Scientist: A loop proline sits in the site on our target, Protein yippee-like, with side chains from a 79-residue minibinder gathered around it.

The target is: MAELMASRAYCCFKCQNLVAFHDDIVSKDFQASNGRAFLFSHAMNIILGPKEDRQLITGLHTVADVYCSDCGEELGWKYIKAYEETQKYKEGKCVLEKFKIIKGNG

The starting binder is: MSALREELIAKVAALLARGDDLDKFDEKQVLEYMSQIRGVIRELKASGLDSRRLQKILRLHLRAARKQLRKVRARAAQQ

Predicted structure:
């Protein structure tokens, strides 16, 4: 029982493909241009866009946009490299926009 | 149908993983990579699957590969 509750899923809002687990949330305090976003240590069933350098509020980053592997819907972005030392904890992690994911029910 | 979709998605993922080091590719590697991307786009079109968004993602990577090709050729011309 407890194990089923510990691994709750997040899915693509459009096609319901599994893309992340609740236990992999690192922060719920991220903000995208269109609303709240969650930082995940791991995401699955995604395809990355090409790497791009972006000057974010927190400094220069290399990122790649994240798409659902099943339907291609844009879900967020992945931090490839952070050039500021205080931001390096983001490297390898994915931001998924809250309105682009729905909670799966086990 | 589900097995074909999974196979094609896995092929896309594997191809794009090879391109993770695109910024380190020489001219031959970039040209080969671009040819592989175009091949997968043709497979998606021929599959009958709804793959327009996957094709768009692949075309974004093709555009990035063209940028790398221009960089590599410009570097060679300076030498």

Colleague: That is target Pro50, met by Leu60, His61 and Ala64 from the binder's third helix. Every structure and outcome we discuss is computed, and none is measured.

Scientist: The first step is Asp20→Gln, in binder helix 1. The aspartate makes a salt bridge and a backbone hydrogen bond with target Lys51. Could this mutation give a tighter predicted hold?

Colleague: Yes, a far tighter one is predicted, and this becomes the working design. Gln20 keeps the hydrogen bond and rests against target Leu48, while binder Asp23 takes over the salt bridge. The longer, neutral side chain probably adds packing without sacrificing charge pairing.

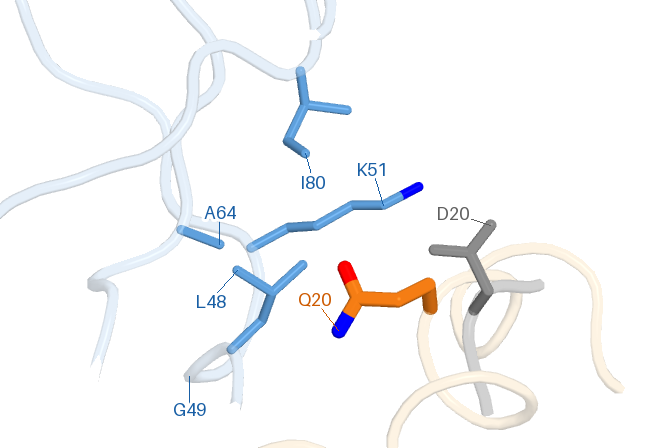
Binder Asp20→Gln, with the old side chain gray, the new one orange, and target residues including Leu48, Gly49 and Lys51 blue. Throughout, dashed lines are the polar contacts of just the one model drawn; the description keeps to bonds found in a majority of the models.

Scientist: In that design, binder Arg5 on helix 1 forms a salt bridge with target Asp70 and hydrogen-bonds to its backbone. Does Arg5→Tyr weaken modelled binding?

Colleague: Yes, modelled binding is much weaker, so Arg5 stays. The variant has no reliable placement on the target. Tyrosine cannot supply the positive charge, which this version of the binder may depend on.

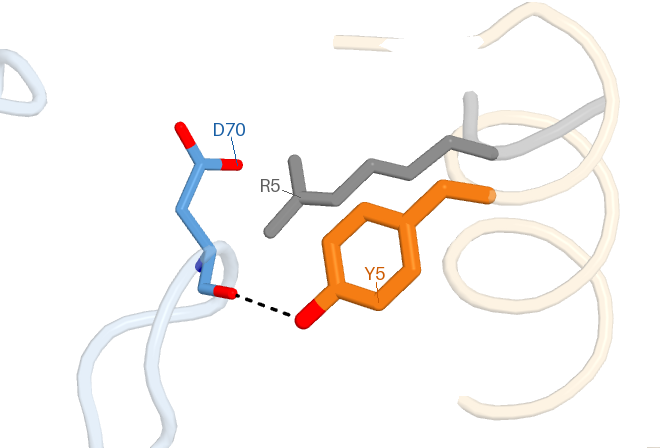
Binder Arg5→Tyr, shown with target Asp70.

Scientist: Does Arg5→Glu, replacing that same partner of target Asp70, hurt binding?

Colleague: Yes, it is predicted to hurt badly, and we keep arginine. Again no dependable arrangement emerges. Glutamate would trade an attraction for possible repulsion between acids, a loss the present interface seems unable to absorb.

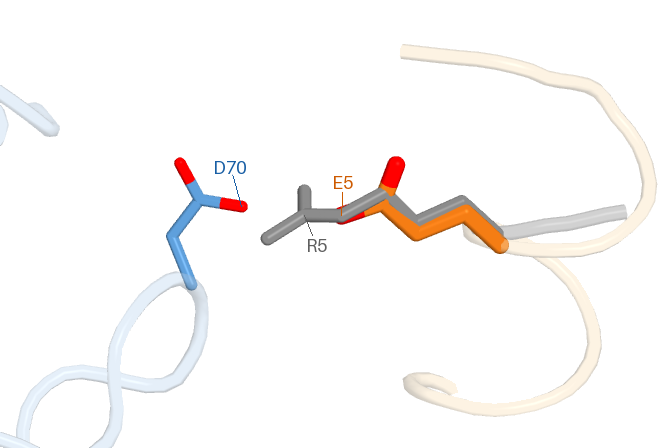
Binder Arg5→Glu laid onto the earlier design's pose, with target Asp70.

Scientist: Binder Gln20 lies against target Leu48 and has its backbone hydrogen bond with Lys51. Suppose I say Gln20→Gly would impair recognition. True?

Colleague: True, predicted recognition is greatly impaired, so glutamine remains. The backbone bond survives, but the Leu48 contact goes, as does the bridge from binder Asp23 to target Lys51. That suggests the side chain matters here, and glycine's flexibility may also unsettle the helix.

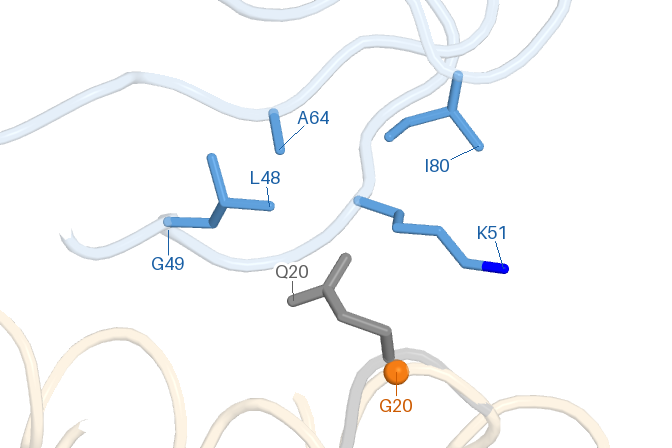
Binder Gln20→Gly, with target residues including Leu48, Gly49 and Lys51.

Scientist: On helix 3, binder Ile57 nestles against the target's strand residues Ile47 and Tyr67. What's Ile57→Gln likely to do to binding?

Colleague: Diminish it sharply, the prediction says, so we retain isoleucine. There is no trustworthy pose to inspect, but a polar amide is probably a poor substitute for hydrocarbon against this largely nonpolar patch.

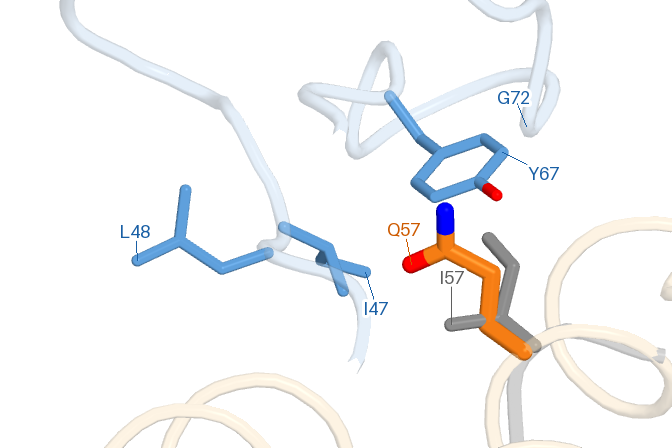
Binder Ile57→Gln laid onto the earlier design's pose, with target Ile47, Leu48, Tyr67 and Gly72.

Scientist: Binder Leu54, also on helix 3, only grazes target Ile47 and Ser69. Could Leu54→Arg tighten the hold?

Colleague: No, the computed hold is looser, and the mutation is dropped. Arg54 hydrogen-bonds to the backbone of target Asp70, and binder Gln20 gains a bond to the backbone of target Gly49. These added contacts don't explain the decline.

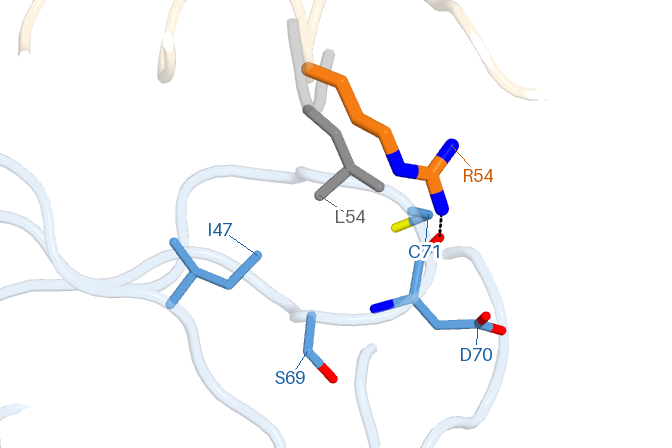
Binder Leu54→Arg, with target Ile47, Ser69, Asp70 and Cys71.

Scientist: Further along that helix, binder Ala64 sits against target Pro50. Does Ala64→Ile weaken binding?

Colleague: Yes, expected binding falls steeply, so alanine stays. The binder finds no convincing position. A methyl group may be about all that fits beside the proline ring, with branched isoleucine pushing the helix away.

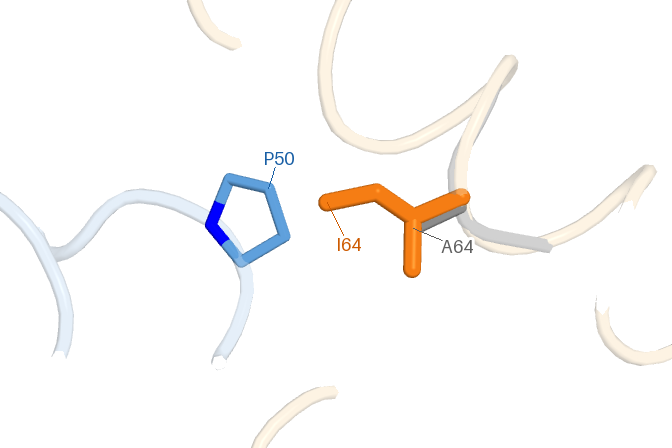
Binder Ala64→Ile laid onto the earlier design's pose, with target Pro50.

Scientist: Back to binder Leu54 and its faint contact with target Ile47 and Ser69. Leu54→Phe would impair recognition: true?

Colleague: Not true; predicted recognition improves greatly, and Phe54 joins Gln20 in the working design. The ring lies against target Ile47 and the loop of Ser69, Asp70, Cys71 and Gly72. Its broad face probably covers surface that leucine hardly reaches.

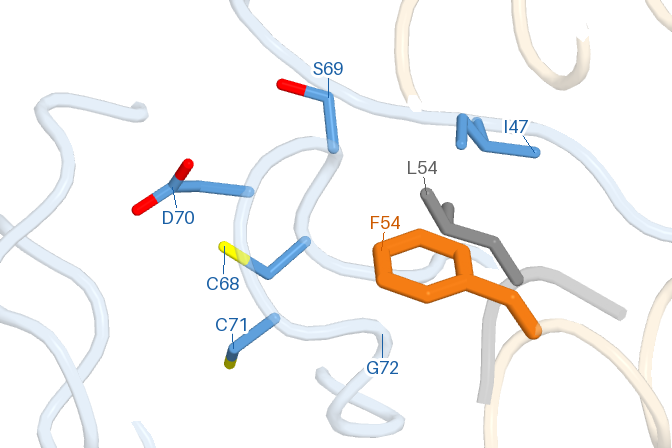
Binder Leu54→Phe, with target Ile47 and Cys68 through Gly72.

Scientist: Binder Ile57 now leans on target Tyr67. What's Ile57→Tyr likely to do?

Colleague: Likely diminish binding, by a large predicted margin, so Ile57 is kept. No well-defined complex results. Tyrosine's long ring and polar hydroxyl may not fit a spot that suits a compact, nonpolar side chain.

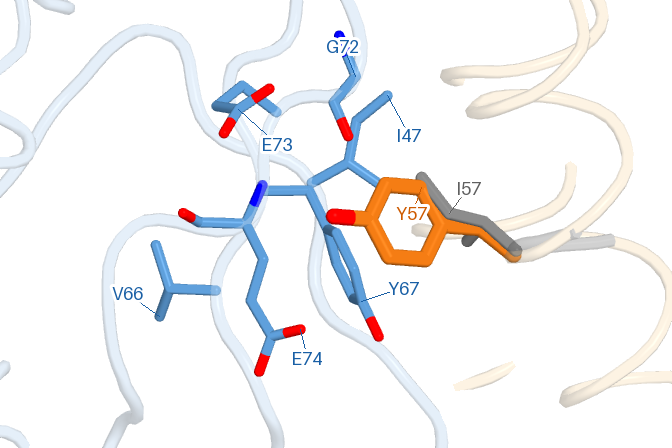
Binder Ile57→Tyr laid onto the earlier design's pose, with target residues including Ile47, Tyr67 and Gly72.

Scientist: Binder Arg5 still has its salt bridge and hydrogen bond to target Asp70. With Phe54 present, does Arg5→Glu hurt binding?

Colleague: Yes, computed binding suffers heavily, and the working design is unchanged. Glu5 makes no lasting contact with the target. The phenylalanine apparently isn't enough to offset the lost pairing.

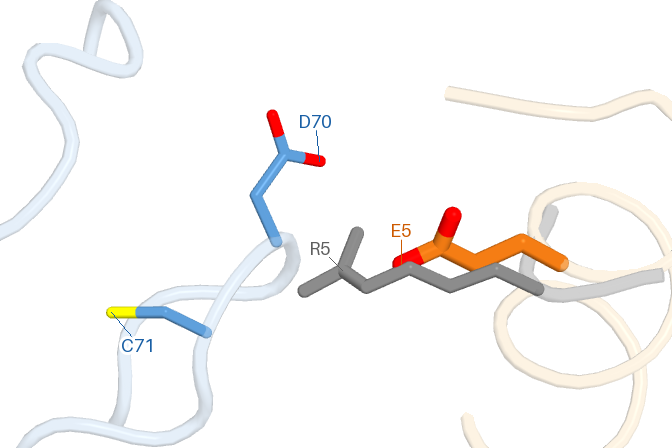
Binder Arg5→Glu, with target Asp70 and Cys71.

Scientist: Binder Leu16, on helix 1, presses against target Ile47. Could Leu16→Ala give a tighter hold?

Colleague: Yes, the modelled hold is tighter, so Ala16 is carried forward. It only brushes target Ile47 and Leu48, but binder Ile57 regains its contact with Ile47. Trimming this side chain may let the others settle better around the strand.

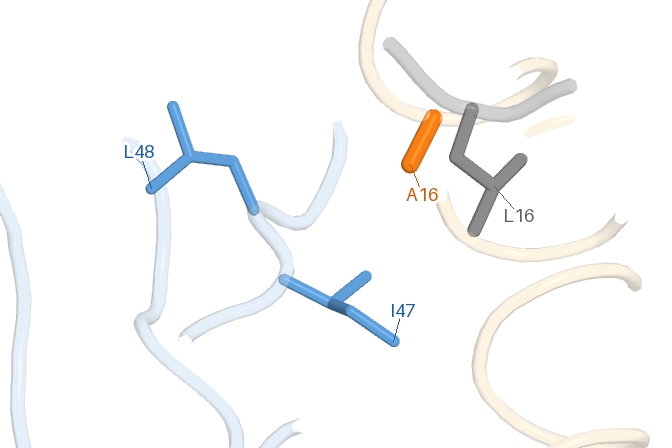
Binder Leu16→Ala, with target Ile47 and Leu48.

Scientist: So binder Ile57 again touches target Ile47 and Tyr67. Does Ile57→Glu weaken binding?

Colleague: Yes, severely in the prediction, and isoleucine stays. The variant's placement is uncertain. Taking a carboxylate out of water to face nonpolar groups is costly, which fits the idea that this spot prefers compact hydrocarbon.

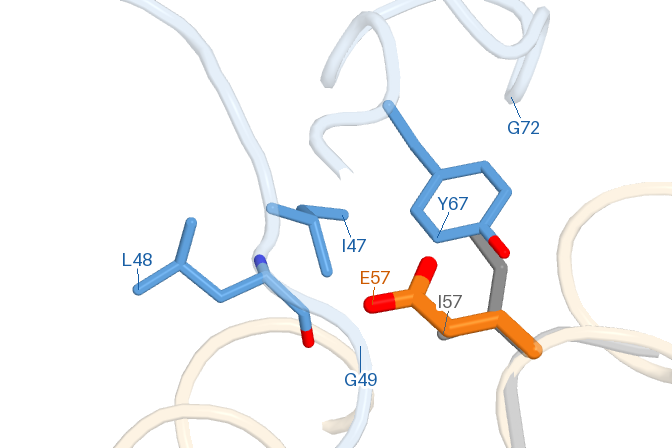
Binder Ile57→Glu laid onto the earlier design's pose, with target residues including Ile47, Leu48 and Tyr67.

Scientist: Arg5→Leu puts a nonpolar residue where the binder's arginine pairs with target Asp70. Does that hurt binding?

Colleague: No, predicted binding is essentially unchanged, and we stay with Arg5. Leu5 has no persistent target contact, while binder Met1 comes to rest on Asp70. That may compensate, or the interface may now need position 5 less.

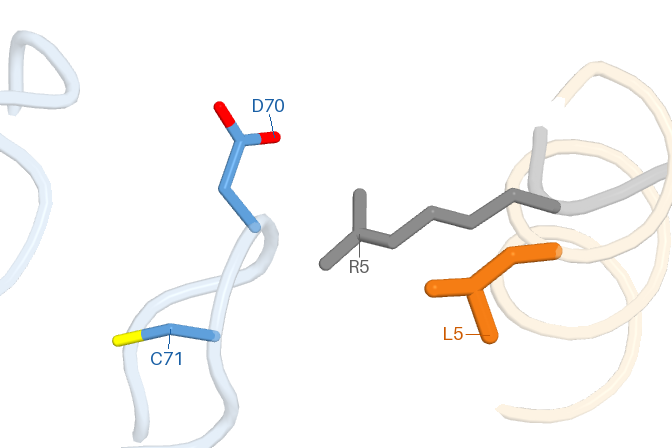
Binder Arg5→Leu, with target Asp70 and Cys71.

Scientist: Then take Arg5→Glu in the binder carrying Ala16, again replacing the partner of target Asp70. It would impair recognition. True?

Colleague: Not true here; computed recognition stays about steady, and Arg5 remains. Glu5 still finds no stable partner. This mutation was very damaging just before Leu16→Ala, so that change seems to make the Asp70 pairing dispensable, perhaps through better packing around target Ile47.

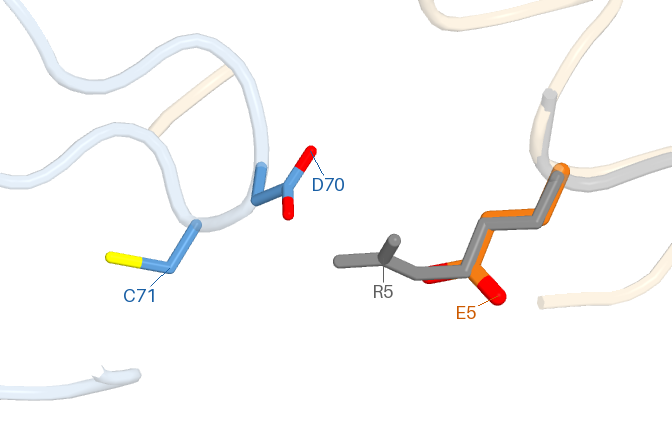
Binder Arg5→Glu, shown with Asp70 and Cys71 of the target.

Scientist: Binder Arg53, on helix 3, touches target Gly72 and forms a salt bridge with Glu73, but lies near the target's similarly charged Lys14. What's Arg53→Lys likely to do?

Colleague: Likely nothing much to predicted binding, so we keep arginine. Lysine preserves those contacts, along with the closeness to Lys14. Either long, positive side chain appears to serve.

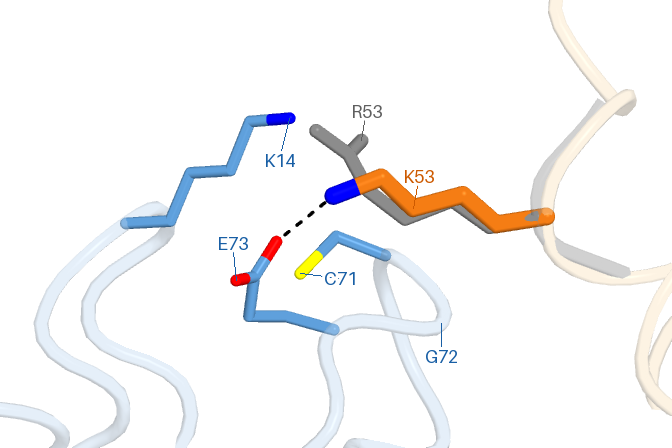
Binder Arg53→Lys, with target Lys14, Cys71, Gly72 and Glu73.

Scientist: Binder Phe54 covers target Ile47 and the loop from Ser69 to Gly72. Could Phe54→His tighten the hold?

Colleague: No, the expected hold stays similar, and Phe54 is retained. His54 hydrogen-bonds to the backbone of target Ser69 and touches Cys71, while binder Val12 meets target Ile47. These contacts may make up for the smaller ring's reduced coverage.

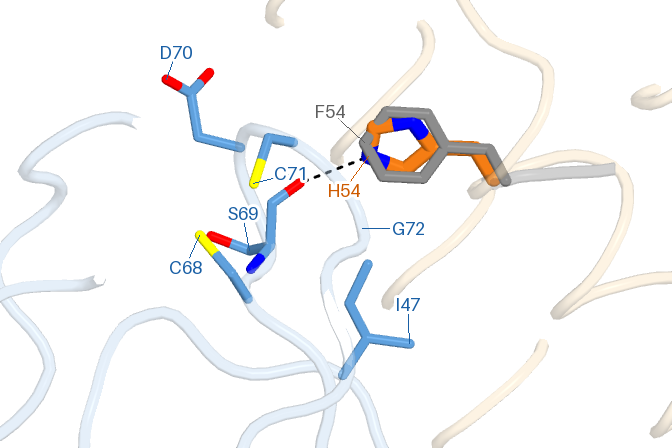
Binder Phe54→His, with target Ile47 and Cys68 through Gly72.

Scientist: Which design comes out best overall?

Colleague: The one combining Leu16→Ala, Asp20→Gln and Leu54→Phe. It ranks far above the start, and its interface is predicted with confidence.

Its sequence is: MSALREELIAKVAALAARGQDLDKFDEKQVLEYMSQIRGVIRELKASGLDSRRFQKILRLHLRAARKQLRKVRARAAQQ

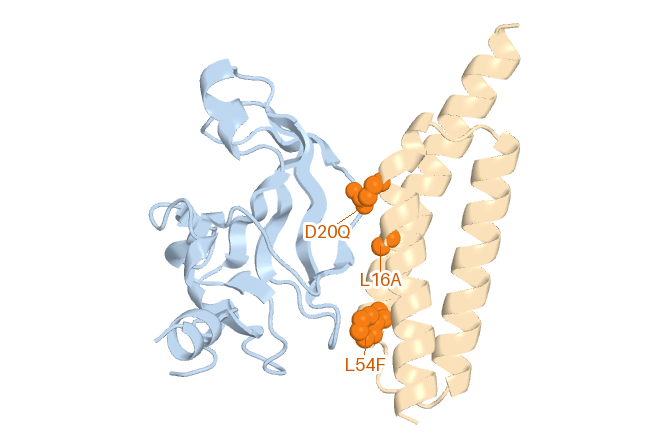
The whole final complex, with the target pale blue, the binder pale orange, and side chains that differ from the start as orange spheres.

Scientist: What does this target want from a binder?

Colleague: The predictions favor close, well-sized packing around target Ile47 and Pro50. On binder helix 3, that means isoleucine at 57, against target Ile47 and Tyr67, and a flat ring at 54, either phenylalanine or histidine, against the loop starting at Ser69. Binder Leu60, His61 and a small Ala64 surround the proline, with His61 also hydrogen-bonding to the backbone of target Leu48, though no step tests 60 or 61. At binder position 53, arginine and lysine pair with target Glu73 to similar effect.

On helix 1, they favor glutamine at 20, which reaches target Leu48 while binder Asp23 pairs with Lys51, and alanine over leucine at 16. Binder Arg5, opposite target Asp70, matters greatly while Leu16 is present, but with Ala16 it can give way to leucine or glutamate.

They argue against glutamine, glutamate or tyrosine at binder position 57, isoleucine's bulk at 64, arginine at 54 and glycine at 20.